# A nanobody against a Weissella DUF1048 domain-containing protein

The starting design was a 114-residue nanobody set against a largely helical patch of a DUF1048 domain-containing protein from Weissella. All structures and binding outcomes here were computed, and none was measured. Numbering is sequential along each chain, with no antibody scheme.

Target sequence: MNLMNTFTKQLNEKKEYRAMVKRAEKLPADYFHAFKAIQSYAFTMGTIDWHLFDDVIDLLELGAAEQKPVKMIVGDDVAAFVDELIGEDRYDWQAKYRQRLNDYFKNR

Starting binder: QVQLVETGGGLVQPGGSLRLSCTASGFDFSKKFMTWYRQAPGKQRELVAVILPGEATKNYTDSVRGRFTISRDNTKNMVYLQMNSLKPEDTAVYYCNVVKSDSWGQGTQVTVSS

Folding the sequences together gives this model.
């Protein structure tokens, strides 16, 4: 993989991320606030692939278009909803922090 | 190309039950939200139920909550709608779809009439 292809890919990822955020900002207020809470939770829980947020926005847009309450779309246990979307595809912050602590004592 | 084939509709008396099936192809089924819609005569198509890829989270419009159950089999690329305690108001053509698809199957007619 040459450096130019890597650089172009990184720019495209950033452009896609900004587009995703702009889609979310167009949601009705209740839906947008729900998206922000979901996003914050998912990142805290170590989500690796932010593209799952495109799927979340797709579903929220559907719910808004159908004039449904947010809870019809995400359910009563929103954390469980988000956990199912993340699945096993998450960064293991606990393992990383454990390794950092152990490394500190190895490398004086 | 997204393809959706709905089956299982029929004529049933009020209080009866039906199980709808949907075979899906042309996309990565196991990673997508799946939906059921219905369209009653003279009305717009409306969302009825949603199921997440992991099968655990299932959400319903108020008019069917407690009576309908959406489920899926990711090994067979199938989604289902179990409809219990059917009412005349449930009479419609039922469609499955994947979220954001503009492709539709022929649907399956459900008629609830005494």
């Amino acid at each position: 993989m040459n450096l130019m292809n890597t650089f172009t890919k990184q720019l495209n990822e950033k452009k896609e991320y900004r587009a995703m955020v702009k889609r979310a900002e167009k949601l009705p207020a209740d839906y947008f606030h729900a998206f922000k809470a979901i996003q914050s939770y998912a990142f805290t829980m170590g989500t690796i692939d932010w593209h799952l947020f495109d799927d979340v926005i797709d579903l929220l847009e559907l719910g808004a278009a159908e004039q449904k309450p947010v809870k019809m779309i995400v359910g009563d246990d929103v954390a469980a909803f988000v956990d199912e979307l993340i699945g096993e595809d998450r960064y293991d912050w606990q393992a990383k922090y454990r390794q950092r602590l152990n490394d500190y004592f190895k490398n004086r | 190309q997204v393809q959706l084939v709905e089956t299982g509709g029929g004529l049933v008396q009020p209080g009866g039950s039906l199980r709808l099936s949907c075979t899906a192809s042309g996309f990565d089924f196991s990673k997508k939200f799946m939906t059921w819609y219905r369209q009653a005569p003279g009305k717009q198509r409306e969302l009825v139920a949603v199921i997440l890829p992991g099968e655990a989270t299932k959400n319903y419009t108020d008019s069917v909550r407690g009576r309908f159950t959406i489920s899926r089999d990711n090994t067979k690329n199938m989604v289902y709608l179990q409809m219990n305690s059917l009412k005349p108001e449930d009479t419609a053509v039922y469609y499955c779809n994947v979220v954001k698809s503009d492709s539709w199957g022929q649907g399956t007619q459900v008629t609830v009439s005494s």

The binder's F33, V50, L52 and V99 covered a hydrophobic surface formed by the target's L59, F81 and L85. The CDR2 backbone from position 54 to 57 hydrogen-bonded to target E84, and CDR3's K100 paired with target D58. In the framework, L47 lay against target L62, E66 and M72, while T61 hydrogen-bonded to target K68.

Mutations below are in the binder, and each variant was built on and compared with the running best, initially this design.

## P to F at position 53, N to L at position 59

Predicted binding was diminished by this pair. In CDR2, P53 had grazed target E84 and L85, while N59 rested on target M72 and hydrogen-bonded to the I73 backbone. Leucine's side chain cannot make that bond, but the complex was too uncertain to apportion blame.

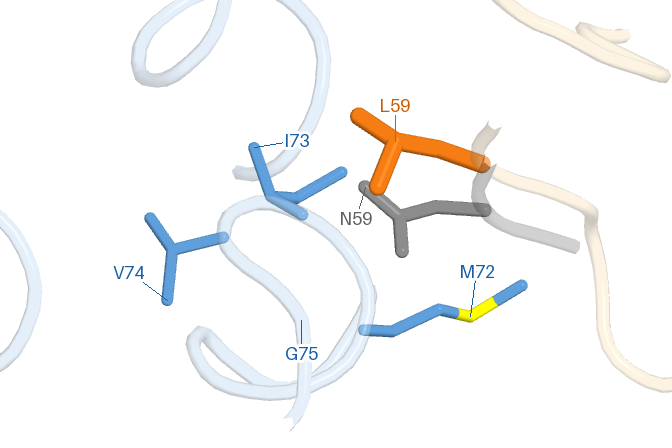
N to L at position 59 near target M72 to G75, with the old side chain gray, the new one orange and target residues blue. Each close-up shows one of several predicted models, with close polar atoms joined by dashes; a bond that most other predictions lack is treated as absent in the text.

## A to S at position 56, T to I at position 57

This mutant was expected to bind much less avidly than the running best. Both original residues had bonded to target E84 through their backbones, and T57 also used its hydroxyl. Isoleucine removed that group and added bulk, though neither mutation was isolated and no reliable placement emerged.

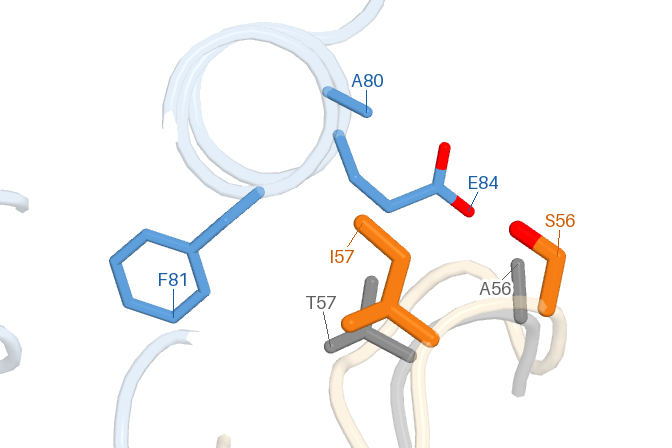
A to S at position 56 and T to I at position 57, beside target A80, F81 and E84.

## N to W at position 59, V to R at position 99

Together these reduced predicted affinity, and the binding mode became unclear. Tryptophan replaced the small amide that had reached the target's I73 backbone. Arginine put a long, charged chain where CDR3's V99 had nestled against target D58 and L59. Either could have crowded the interface.

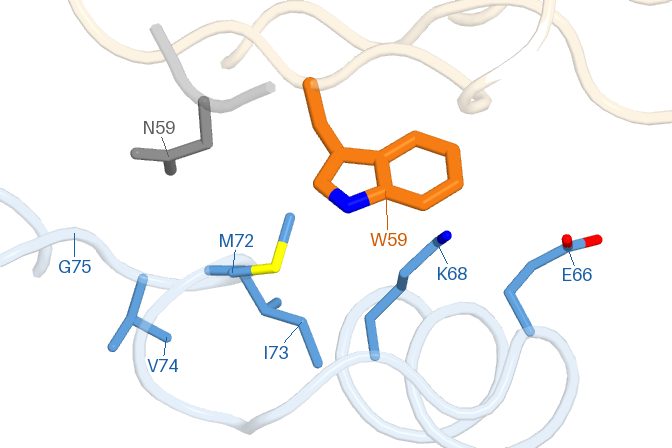
N to W at position 59, with target E66, K68 and M72 to G75.

## V to N at position 50, L to S at position 52

The computed verdict was a severely impaired binder. V50 had touched target L59, and L52 had lain across target F81, E84 and L85. Polar replacements probably covered this greasy surface poorly, although their contacts could not be established.

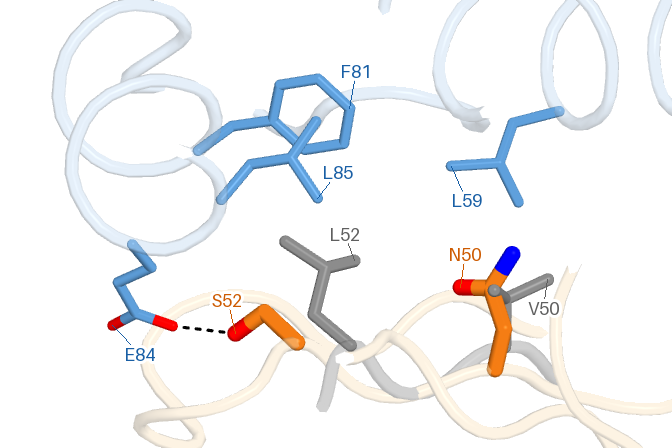
V to N at position 50 and L to S at position 52, facing target L59, F81, E84 and L85.

## L to R at position 52, V to S at position 99

Computationally, this variant bound very unfavorably compared with the running best, with no dependable arrangement on the target. Arginine introduced charge opposite target F81 and L85, and serine offered less nonpolar surface to target L59. Both plausibly weakened hydrophobic packing.

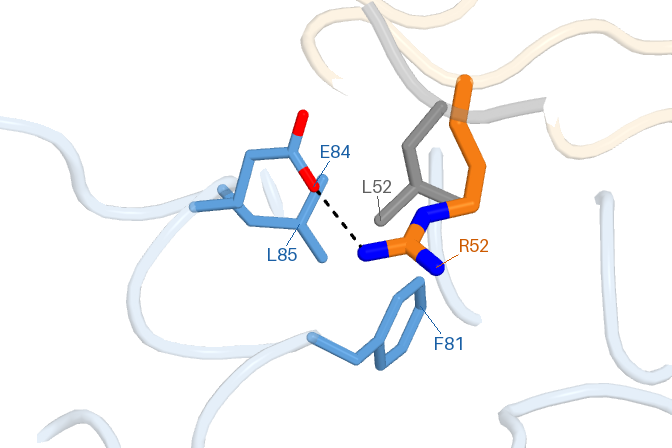
L to R at position 52, near target F81, E84 and L85.

## N to G at position 59

This mutation diminished predicted binding and left the docking uncertain. Glycine has no side chain to rest on target M72 or bond to the I73 backbone. As a lone change, it suggested that the asparagine itself contributed, consistent with the earlier leucine and tryptophan variants.

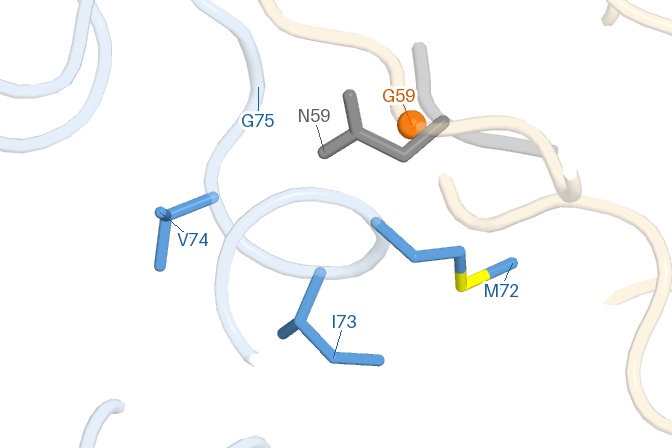
N to G at position 59, beside target M72 to G75.

## K to R at position 100

The mutant was expected to bind far less avidly. K100 had formed a salt bridge with target D58 while lying near the like-charged target R23. Arginine kept the charge but gave no trustworthy complex. Its broader tip may have fitted badly, though the contacts did not explain so large a drop.

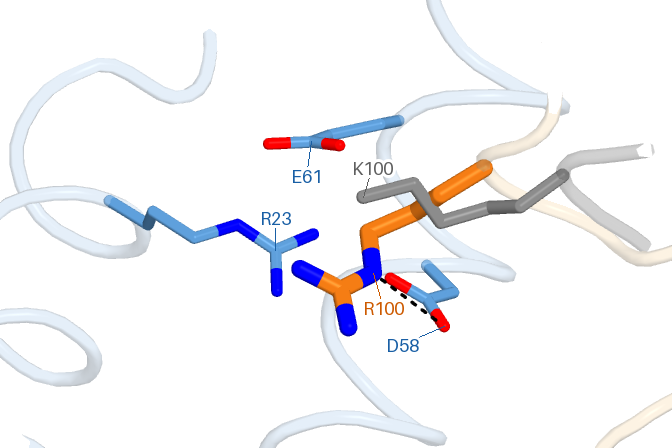
K to R at position 100, among target R23, D58 and E61.

## F to V at position 33, K to L at position 100

This pair sharply reduced predicted affinity. CDR1's F33 had spanned target D55, L59 and L85, a reach valine probably lacked, while leucine could not keep the salt bridge to target D58. With the placement unresolved, their effects could not be separated.

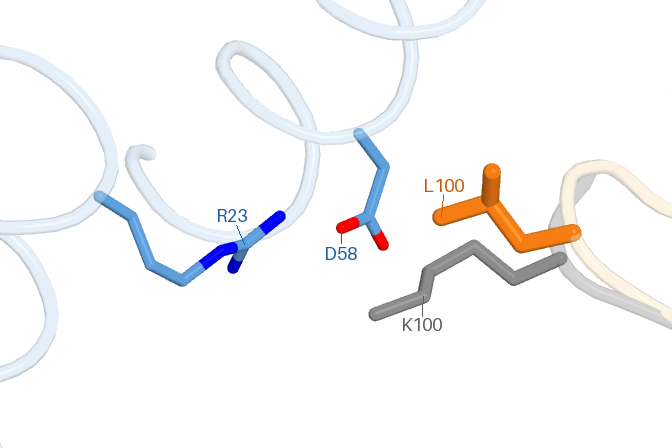
K to L at position 100, laid onto the earlier design's pose near target R23 and D58.

## F to L at position 33, L to Y at position 52

The prediction was a badly impaired binder with no settled orientation. The mutations removed one ring and added another, both at positions that had touched target L85. The surface apparently did not accept this redistribution of bulk.

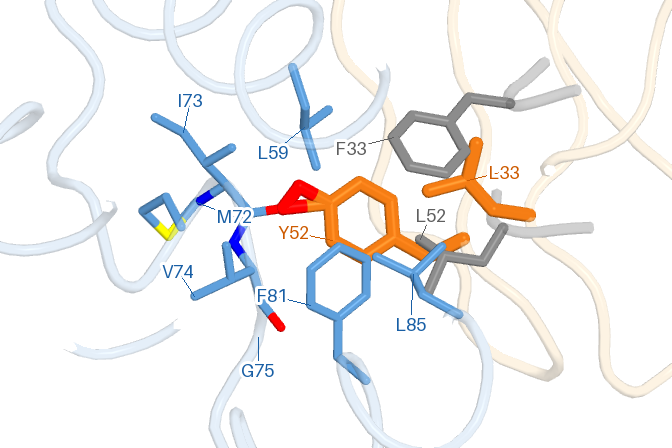
F to L at position 33 and L to Y at position 52, with target residues including L59, F81 and L85.

## L to Y at position 52

Alone, tyrosine also compared very unfavorably in the calculation, and its position remained uncertain. It could therefore have accounted for the preceding loss without help from position 33. A rigid, hydroxyl-tipped ring probably fitted against target F81 and L85 less well than leucine.

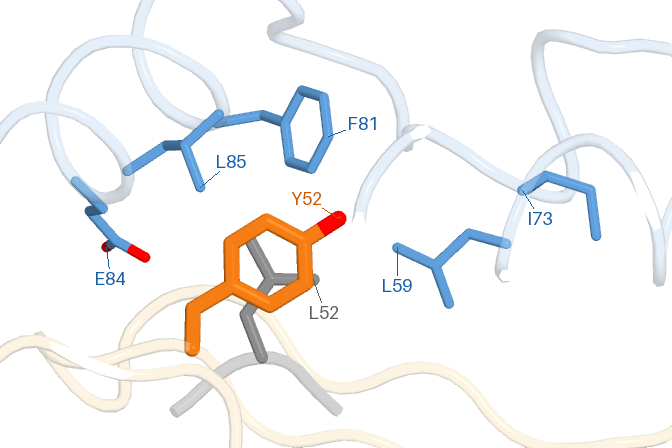
L to Y at position 52, with target L59, I73, F81, E84 and L85.

## E to D at position 55

Predicted binding was greatly diminished, and no convincing complex was found. E55 had bonded to target E84 through its backbone. The shorter aspartate may have held negative charge nearer that carboxylate or altered the CDR2 turn.

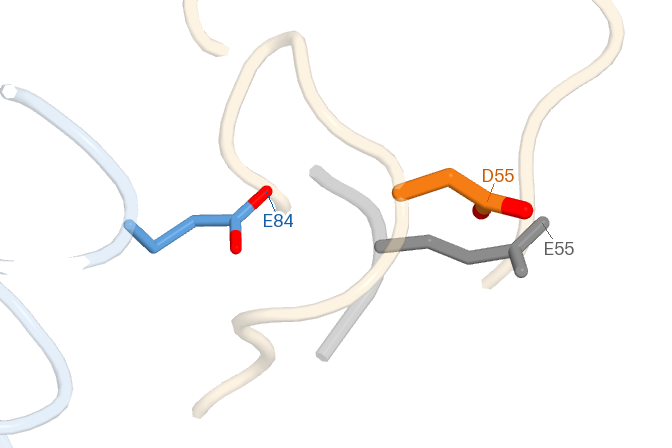
E to D at position 55, next to target E84.

## A to I at position 56

This mutant was expected to bind more avidly and became the running best. I56 kept alanine's backbone hydrogen bond to target E84 and also packed against that residue. Glutamate has a nonpolar stem, so the larger side chain probably added useful contact.

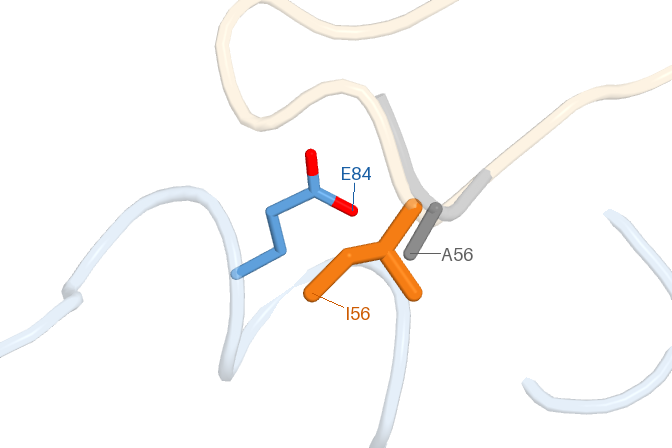
A to I at position 56, next to target E84.

## E to G at position 55

This change enhanced predicted affinity and was carried forward with I56. The backbone bond to target E84 persisted, although binder L47 lost contact with target L62. Glycine removed a negative charge near E84 and may also have eased the turn.

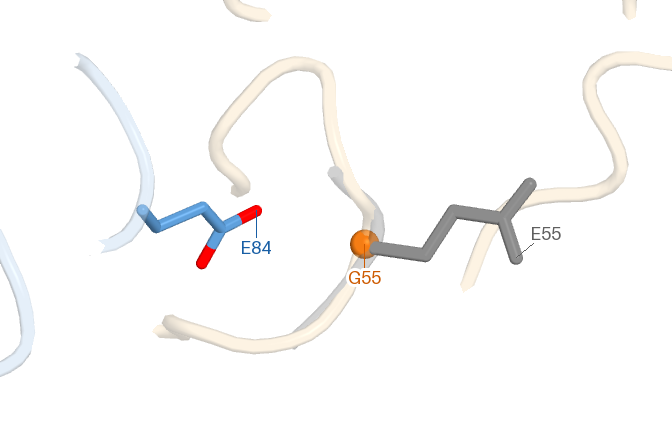
E to G at position 55, beside target E84.

## V to A at position 50

The modelled verdict was a much impaired binder, whose docking could not be trusted. Alanine lacks the methyl branches valine had presented to target L59. Even this small deletion seemed to leave the hydrophobic patch underfilled.

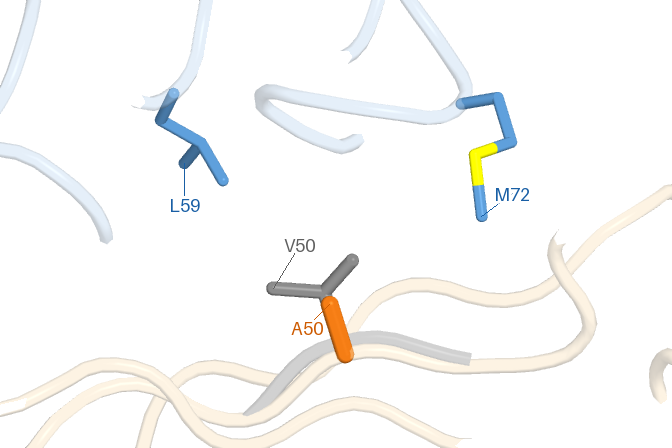
V to A at position 50, laid onto the earlier design's pose near target L59 and M72.

## G to P at position 55

Computationally, proline bound far less favorably than the running best. It only brushed target E84 where glycine had hydrogen-bonded, and binder I56 stopped packing there. Proline has no backbone NH and restricts the turn, which likely explained both changes.

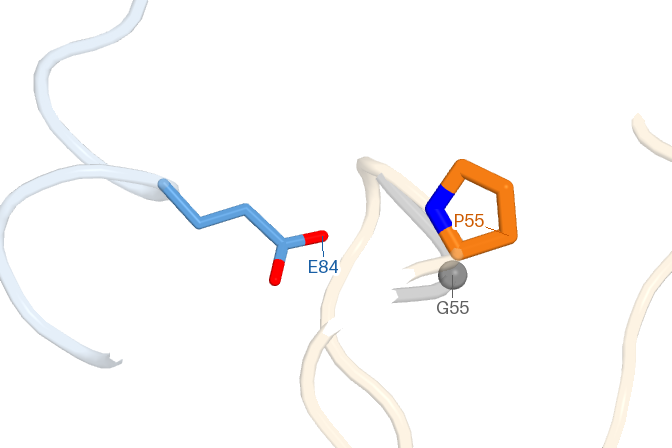
G to P at position 55, near target E84.

## T to V at position 57, K to P at position 100

Predicted binding was enhanced, and both mutations joined the running best. T57 had by then been touching target F81. Valine gave up the hydroxyl bond to target E84 but retained the backbone bond and packed against A80, F81 and E84.

P100 still touched target D58, shedding both lysine's salt bridges to D58 and E61 and its charge near R23. Neither mutation could be credited alone, but those salt bridges were evidently dispensable in this combination.

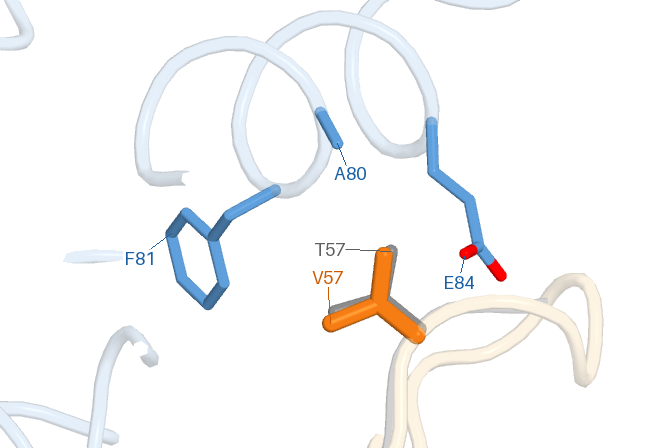
T to V at position 57, against target A80, F81 and E84.

## G to F at position 54, G to S at position 55

This mutant was expected to bind less avidly. Both backbone bonds to target E84 survived, and F54 added packing there. However, binder F33 lost a contact it had gained with target F81, and V57 no longer packed on E84. Replacing the glycines may have shifted the loop.

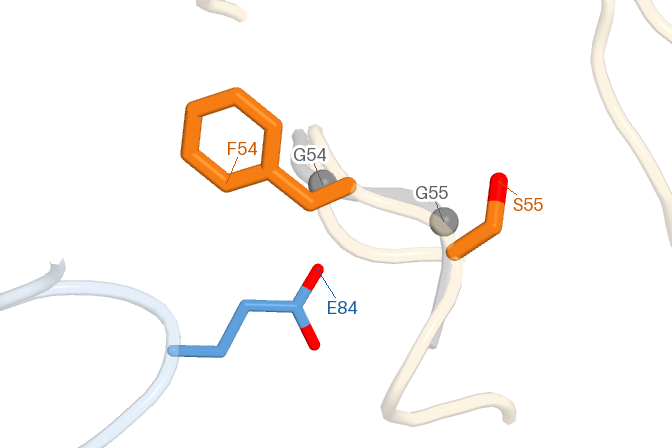
G to F at position 54 and G to S at position 55, around target E84.

## L to P at position 52, I to L at position 56

These mutations reduced predicted affinity. P52 touched target F81 and E84 but no longer reached L85. L56 kept isoleucine's contacts, while binder V57 lost its packing on target E84. The shorter reach at position 52 was a plausible cause, though it was not isolated.

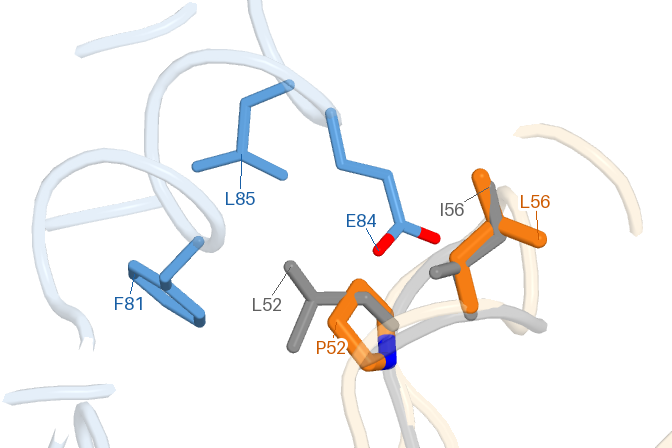
L to P at position 52 and I to L at position 56, with target F81, E84 and L85.

## The final design and what the target wants

The overall best carried G55, I56, V57 and P100. It was predicted to bind far better than the start, with a confidently modelled interface.

Final binder: QVQLVETGGGLVQPGGSLRLSCTASGFDFSKKFMTWYRQAPGKQRELVAVILPGGIVKNYTDSVRGRFTISRDNTKNMVYLQMNSLKPEDTAVYYCNVVPSDSWGQGTQVTVSS

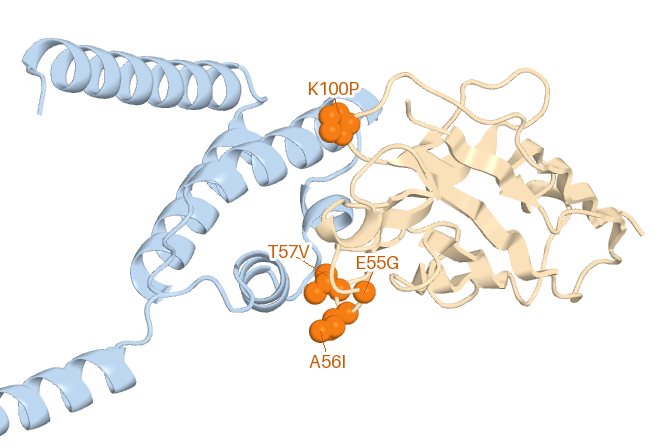
The final complex, with the target pale blue, the binder pale orange and side chains that differ from the start as orange spheres.

The predictions favored closely fitted hydrophobic side chains over the target's L59, F81 and L85, supplied by the binder's F33, V50, L52 and V99. Variants that shrank, enlarged or added polarity to these all fared worse, with the clearest evidence at positions 50 and 52.

Around target E84, they favored backbone hydrogen bonds from binder positions 54 to 57, with glycine at 55 and isoleucine at 56, and disfavored aspartate or proline at 55. Binder N59 was best kept as a small amide facing the target's I73 backbone. Valine at 57 and proline at 100 were favored as a pair, whereas arginine at 100 was a change to avoid.